The target was a host attachment protein from Deltaproteobacteria bacterium HGW-Deltaproteobacteria-12.

Target sequence: MAAKIGLWLDERQAVIVSVTNMSAEITKVKSAIKDEIHAVNNVSSNSEARQDPAAARRNKIKMEEVLGPYYDAIIDNIWSAGEIVIFGAGDAKYELKNRLGKNNLARRIVVFEDADKMADDQIMDKVRQYSS

Starting nanobody, numbered sequentially along its chain: QVQLVESGGGLVQAGGSLRLSCAASGSTFSDYNMGWYRQAPGKQRDFLAVIIEDGLTLYADSVKGRFTISRDNAKNTAYLQMNSLKVEDTAVYYCAALDPFSSPPYYWGQGTQVTVSS

A model of the two together, with the target as the first chain:
Amino acid sequence: MAAKIGLWLDERQAVIVSVTNMSAEITKVKSAIKDEIHAVNNVSSNSEARQDPAAARRNKIKMEEVLGPYYDAIIDNIWSAGEIVIFGAGDAKYELKNRLGKNNLARRIVVFEDADKMADDQIMDKVRQYSS
Amino acid sequence: QVQLVESGGGLVQAGGSLRLSCAASGSTFSDYNMGWYRQAPGKQRDFLAVIIEDGLTLYADSVKGRFTISRDNAKNTAYLQMNSLKVEDTAVYYCAALDPFSSPPYYWGQGTQVTVSS
């Protein structure tokens, strides 16, 4: 029986909630991204792009190498879901959606929303509030 | 690519019913997951219901049992039947089409006002 899965994610972590008739379980997937890498892309990207476009491109490539395994691990945890509810901050949810599309799973996405970071129990409660 | 137009909103007394319609044009309607959302003043837009192409539905707990989403692919129209309306259901109601292959993935209607009076 396929589980309903909801998750909250950004580029640093995904909080995955799997709901069945009898229970809900939380699984977390964390990326290898560190604050210094993330801060470089936020602040230095504007400065580096203006003065050194090649450095900005190298930083983008490094970010993709860090995040590829992260999104793959998320997909490994949600592969069998009948319905997928996605919340998140920033661009991470768009990248997950694109990768779900490449894995022929995008039609399982039934909700796709912006959401600021919230506590794990708030995420679980939000996912439980979707019912058939 | 798809344009959505909501209709059926208005003023209704508490305990009453309304049926909202969402007419779609411009693209193949049957390819979309169709949803309804609402936004009360000063609040975030809230999910209410979604119906996927094969008819499977999902509801927010706050409306389950009172609201029913449906679709008519021949008419390119989604519906939200709202029963047992409460004052707290007062909001602008939005139809949404979710195309999981597009970016951004949602197409939104303009909204229709629903006002529930006590």

Every structure and binding effect described here was computed, and none was measured.

## Mutant 1

L98→I, in the binder's CDR3, ranked worse than the starting design, which served as the first template. Neither could be placed reliably on the target, so no contact explained the cost of moving this side chain's branch point.

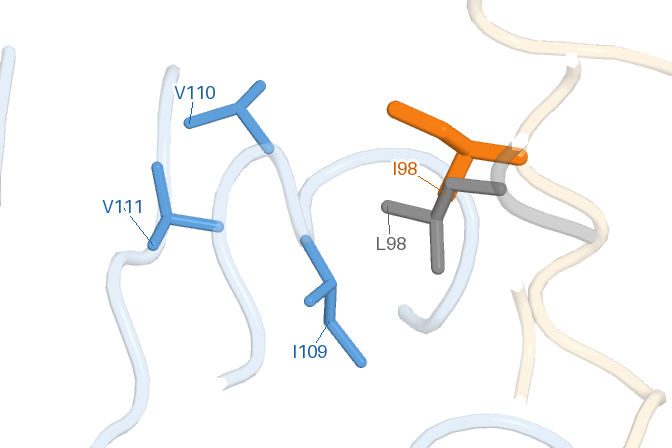
L98→I near target I109, V110 and V111, with the old side chain in gray, the new one in orange and target residues in blue. Throughout, dashed lines are the polar contacts of just the one model drawn; the text counts only contacts that most of the models share.

## Mutant 2

Y59→T, in CDR2, was computed to be unfavorable. A large aromatic side chain became a small polar one, and the binding mode remained uncertain.

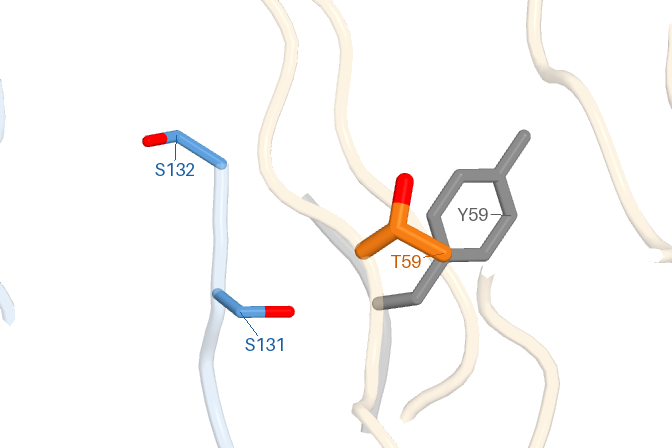
Y59→T near target S131 and S132.

## Mutant 3

P100→W was predicted to diminish binding. It traded a rigid CDR3 proline for a bulky indole, with no trustworthy interface to interpret before or after.

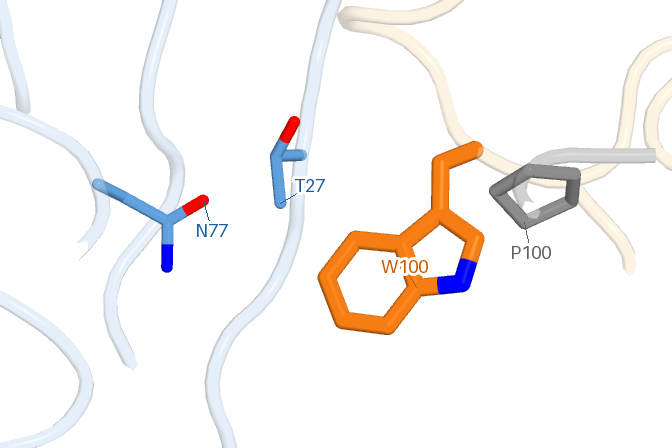
P100→W with target T27 and N77, the old binder laid onto the new pose.

## Mutant 4

P100→T also ranked worse, again without a settled position on the target. Since small and large replacements both lost, the proline's constraint on the loop may have mattered.

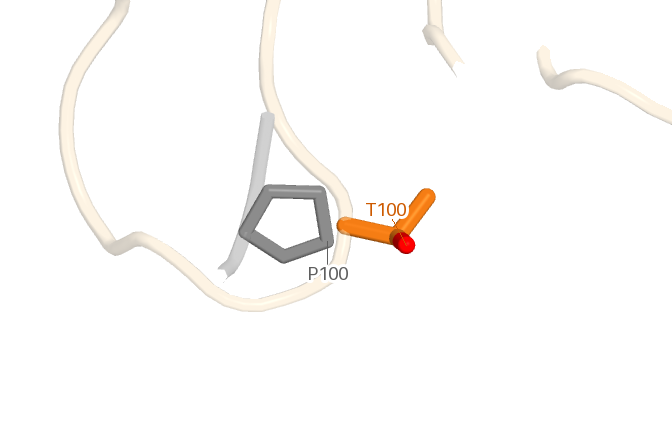
P100→T, the old binder laid onto the new pose, with no target residue close enough to draw.

## Mutant 5

L56→S in CDR2, together with P100→L, was inferior by the score. The placement stayed unresolved, and the two effects could not be separated.

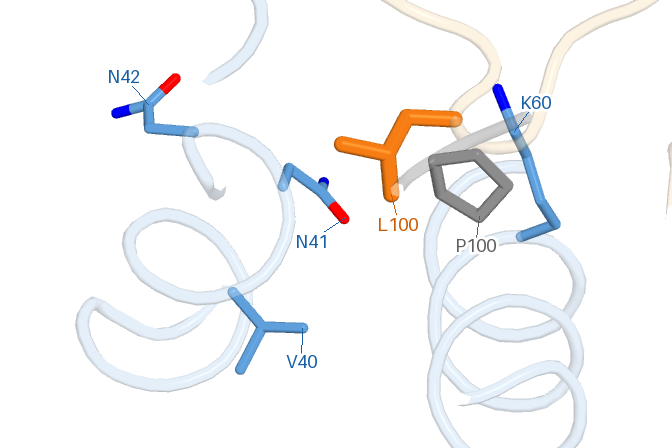
P100→L with target V40, N41, N42 and K60, the old binder laid onto the new pose.

## Mutant 6

M34→V in CDR1 and L98→Y in CDR3 were predicted to be harmful as a pair. No dependable contacts emerged to explain why, and the starting design remained the template.

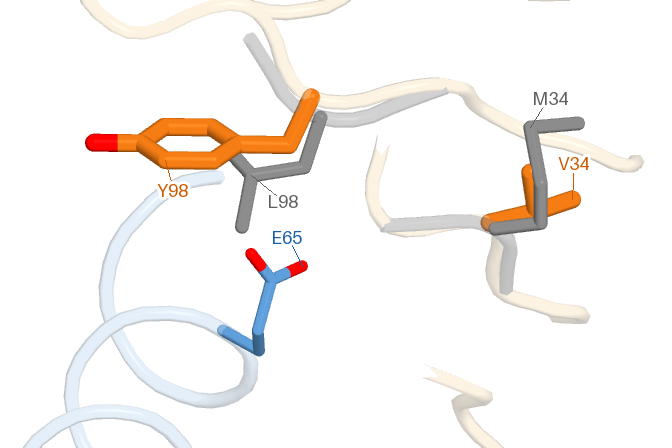
L98→Y and M34→V with target E65, the old binder laid onto the new pose.

## Mutant 7

S103→N, in CDR3, was predicted to boost binding. With serine there had been no reliable complex; with asparagine there was one, in which N103 rested against target Y94 and hydrogen-bonded to target K97. The amide reaches farther than a serine hydroxyl and can accept a hydrogen bond from lysine, which may have anchored the loop on this helix. This mutant became the template.

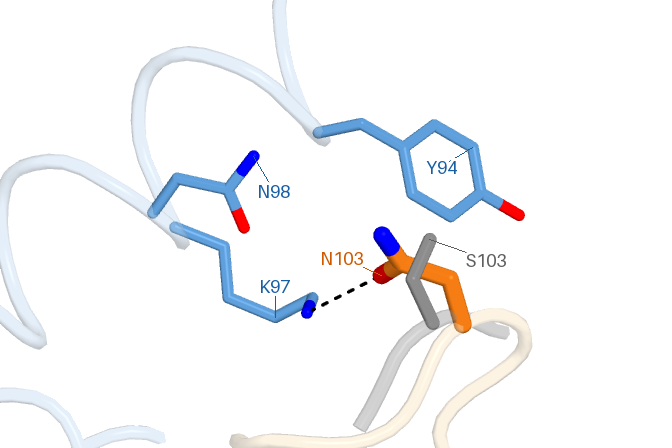
S103→N near target Y94, K97 and N98.

## Mutant 8

P100→I ranked far worse. In the template, P100 lay against target A106 while its backbone hydrogen-bonded to target K97. Isoleucine kept the nonpolar character, yet the defined binding mode vanished. As with the earlier replacements, the likely loss was the loop shape imposed by proline's ring.

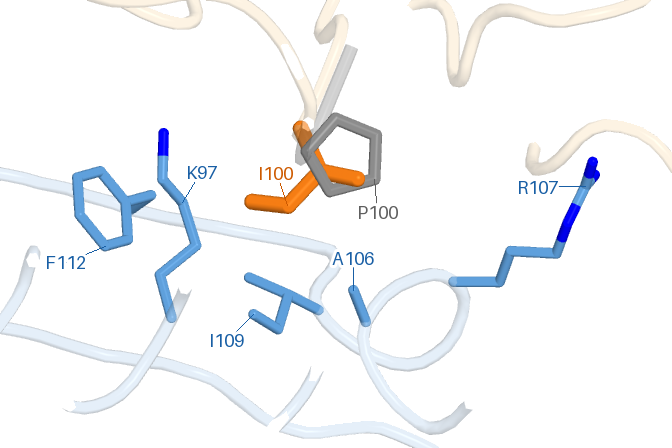
P100→I near target K97, A106, R107, I109 and F112.

## Mutant 9

Combining D31→E in CDR1 with S102→D in CDR3 was computed to be strongly unfavorable. The backbones of D31 and S102 had hydrogen-bonded to target R107 and K97, respectively, and the mutant had no reliable placement. Adding an acid near a basic patch was evidently not enough, though this pair could not show which edit did the damage.

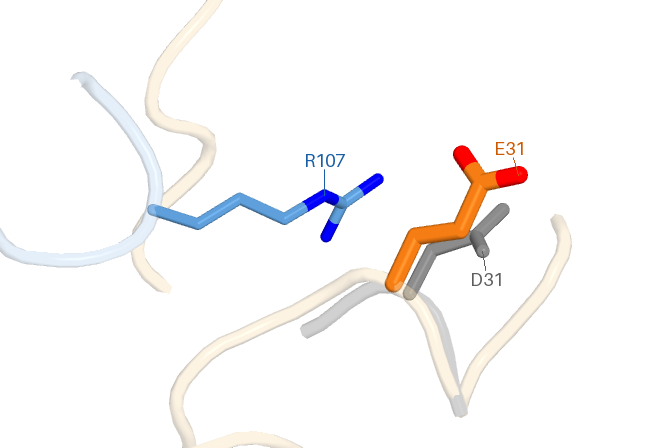
D31→E near target R107.

## Mutant 10

P100→F with P104→Y was far inferior by the score. P100 had engaged target K97 and A106, whereas P104 only grazed target Y94. The model no longer settled on an interface, perhaps because removing both prolines loosened CDR3.

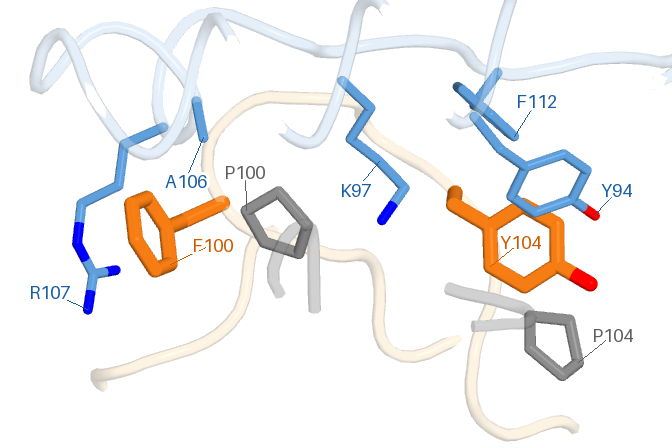
P100→F and P104→Y with target Y94, K97, A106, R107 and F112, the mutant laid onto the template's pose.

## Mutant 11

P100→F with P105→Q was predicted to diminish binding sharply. P105 had leaned on target F112, and this contact could no longer be trusted, nor could those of position 100. The result fitted a need for P100, although the glutamine might have contributed.

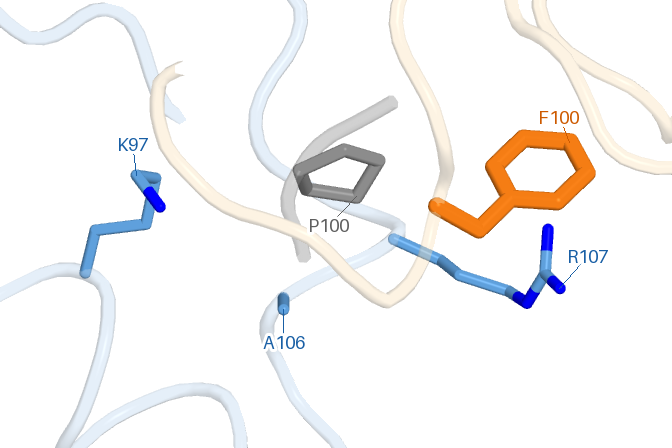
P100→F with target K97, A106 and R107, the mutant laid onto the template's pose.

## Mutant 12

E53→W, in CDR2, ranked about the same. The glutamate had no consistent partner, while the tryptophan lay against target R107, a common pairing for an aromatic ring. Binder I52 also gained contact with target V110, but binder L58 lost its contact with target Y130. These changes may have cancelled out, and the edit was not kept.

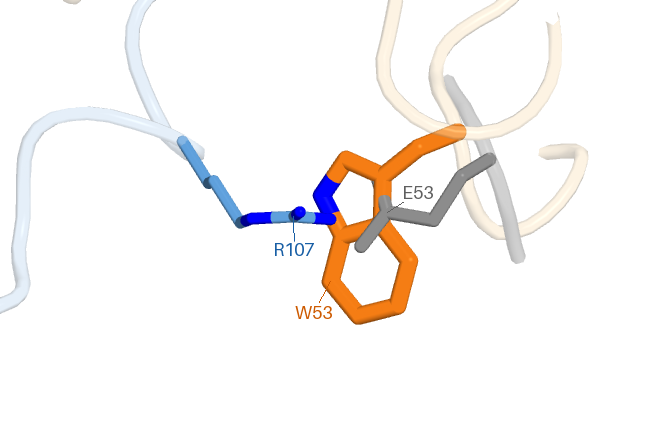
E53→W near target R107.

## Mutant 13

Y59→R plus N103→A was predicted to be very harmful. Y59 had formed a main-chain hydrogen bond with the backbone of target S131, which arginine could in principle also make. Alanine, however, lacked the amide that N103 offered target K97. That made N103→A the likelier reason the placement became uncertain, though neither edit was tested alone.

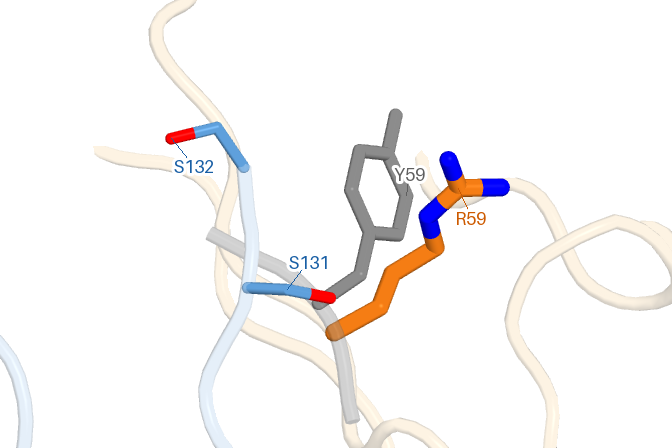
Y59→R near target S131 and S132.

## Mutant 14

T57→S, Y59→W and P105→T together were superior by the score. S57 remained at the fringe, brushing target E83 and S132 as threonine had, and now S131 too. W59 kept the backbone bond to S131. The clearest local change was at T105, which preserved proline's contact with target F112 while also touching and hydrogen-bonding to target K97. Threonine suits such a spot because it carries both a methyl group and a hydroxyl.

Elsewhere, the backbone of binder S30 gained a hydrogen bond to target R107, binder N33 bonded to the R107 backbone, and binder V50 met target V110. Binder L56 eased away from target E83, and P100 lost its backbone bond to K97. No single edit could be credited, and all three entered the template.

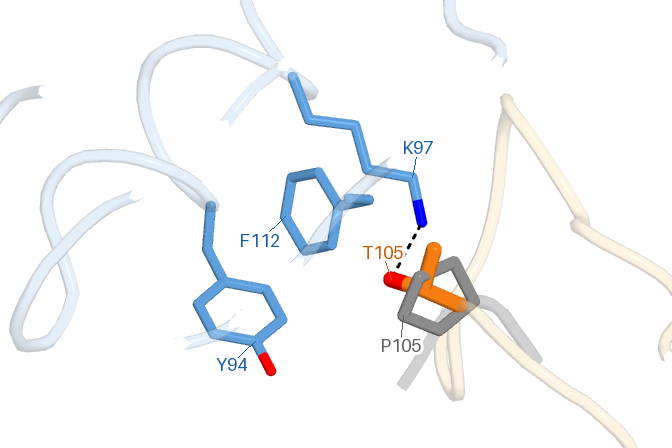
P105→T near target Y94, K97 and F112.

## Mutant 15

D31→S, W59→Y and N103→S ranked far worse. D31 had formed a salt bridge and a backbone hydrogen bond with target R107, W59 had bonded to the S131 backbone, and N103 to K97. The mutant had no dependable binding mode. Restoring S103 undid the edit that first produced one, making it a plausible cause, but losing the charge at 31 or the indole at 59 could have added to the cost.

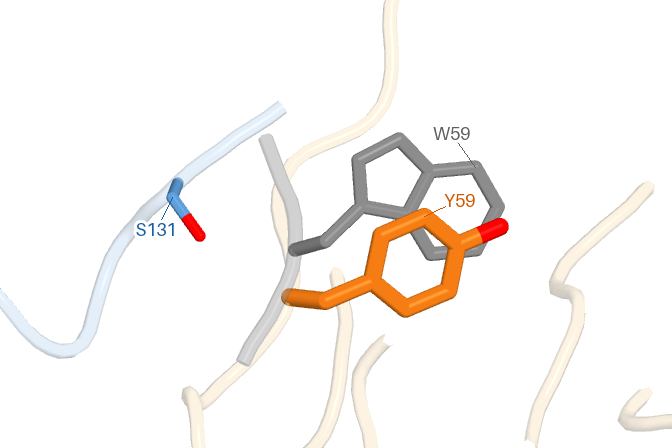
W59→Y near target S131.

## Mutant 16

L56→I with L58→V, both in CDR2, was computed to be favorable. L56 had skimmed target G82 and E83, and I56 skimmed only E83. L58 had contacted target V110, Y130, S131 and S132; the shorter valine kept V110 and Y130, gave up the serines and added E83. Binder I52 reached target R108, while framework K64 lost its hydrogen bond to the target S132 backbone.

Side chains that branch close to the backbone favor extended conformations, and may have seated CDR2 more snugly around V110. Their separate effects were unknown, and both were carried forward into the template.

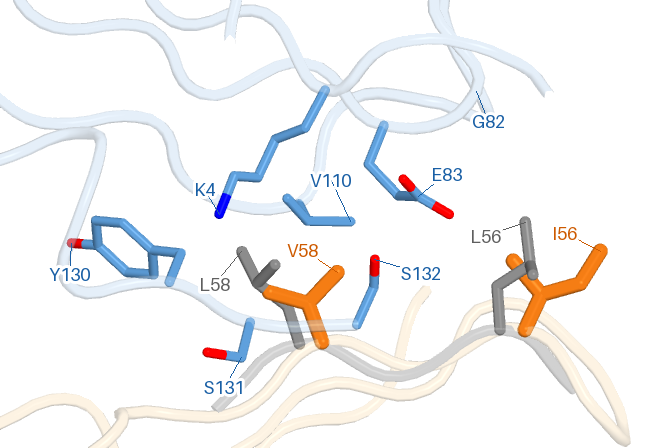
L58→V and L56→I near target G82, E83, V110, Y130, S131 and S132.

## Mutant 17

L98→Y was predicted to diminish binding greatly. L98 had nestled against target I109 and V110, and with tyrosine the complex could not be modelled reliably. A long ring with a polar tip probably fitted this nonpolar spot poorly. Isoleucine had also ranked worse in the starting design, hinting that leucine's particular shape mattered.

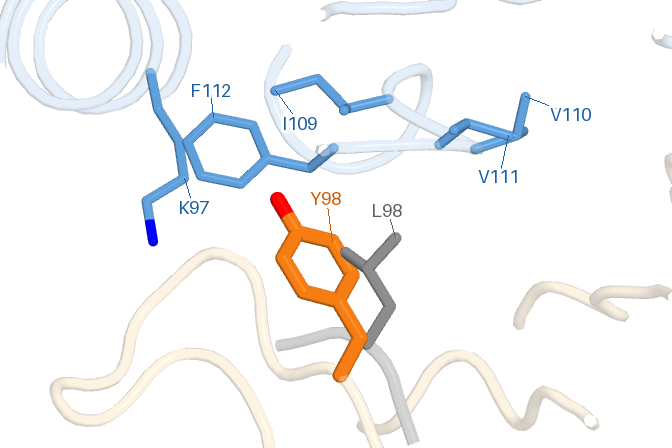
L98→Y near target K97, I109, V110, V111 and F112.

## Mutant 18

D31→E alone was predicted to be harmless but no help, and the template was unchanged. Glutamate kept the backbone hydrogen bond to target R107 and lost the salt bridge, which therefore seemed dispensable. In hindsight, this pointed to S102→D as the costly edit in mutant 9, although that was made on an earlier template.

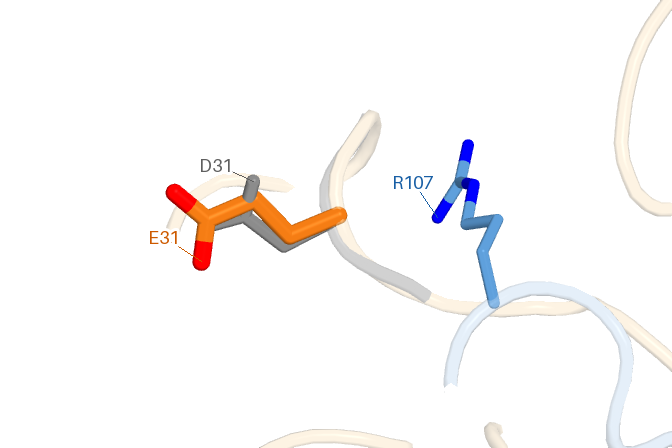
D31→E near target R107.

## The final design

The best design was mutant 16, carrying L56→I, T57→S, L58→V, Y59→W, S103→N and P105→T. It ranked far better than the start and had a confidently predicted interface.

Final sequence: QVQLVESGGGLVQAGGSLRLSCAASGSTFSDYNMGWYRQAPGKQRDFLAVIIEDGISVWADSVKGRFTISRDNAKNTAYLQMNSLKVEDTAVYYCAALDPFSNPTYYWGQGTQVTVSS

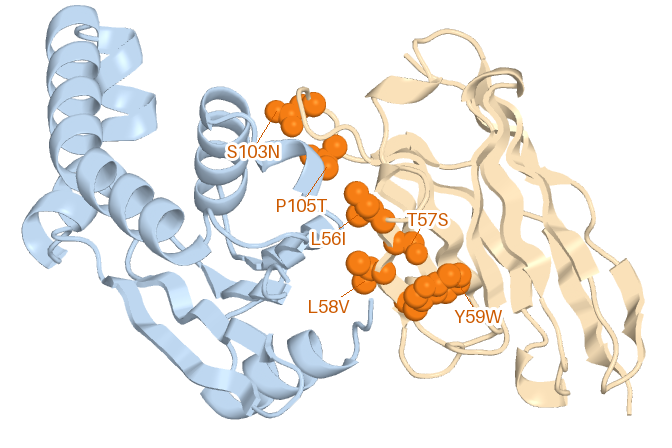
The whole final complex, with the target in pale blue, the binder in pale orange and side chains that differ from the start as orange spheres.

## What the predictions favor

At target K97, the predictions favored neutral hydrogen-bonding side chains. Asparagine at binder position 103 had the clearest support and also touched target Y94. T105, introduced alongside other edits, and the backbones of binder D99 and S102 also bonded to K97, while binder T105 and Y106 covered target F112.

Target residues A106 to V111 and Y130 suited close-fitting nonpolar partners. Binder P100 and F101 lay on A106 and R107, L98 on I109 and V110, V50, I52 and V58 around V110, and framework F47 on V111 and Y130.

The remaining anchors relied largely on backbone hydrogen bonds. Binder S30, D31 and N33 engaged target R107, with either acid tolerated at 31, and binder W59 and D61 paired with target S131 and Q129, respectively.

The predictions argued against replacing P100 or putting tyrosine at 98, and less directly against shortening N103 or placing aspartate at 102. Extra aromatic contact with R107 from position 53 brought no predicted gain.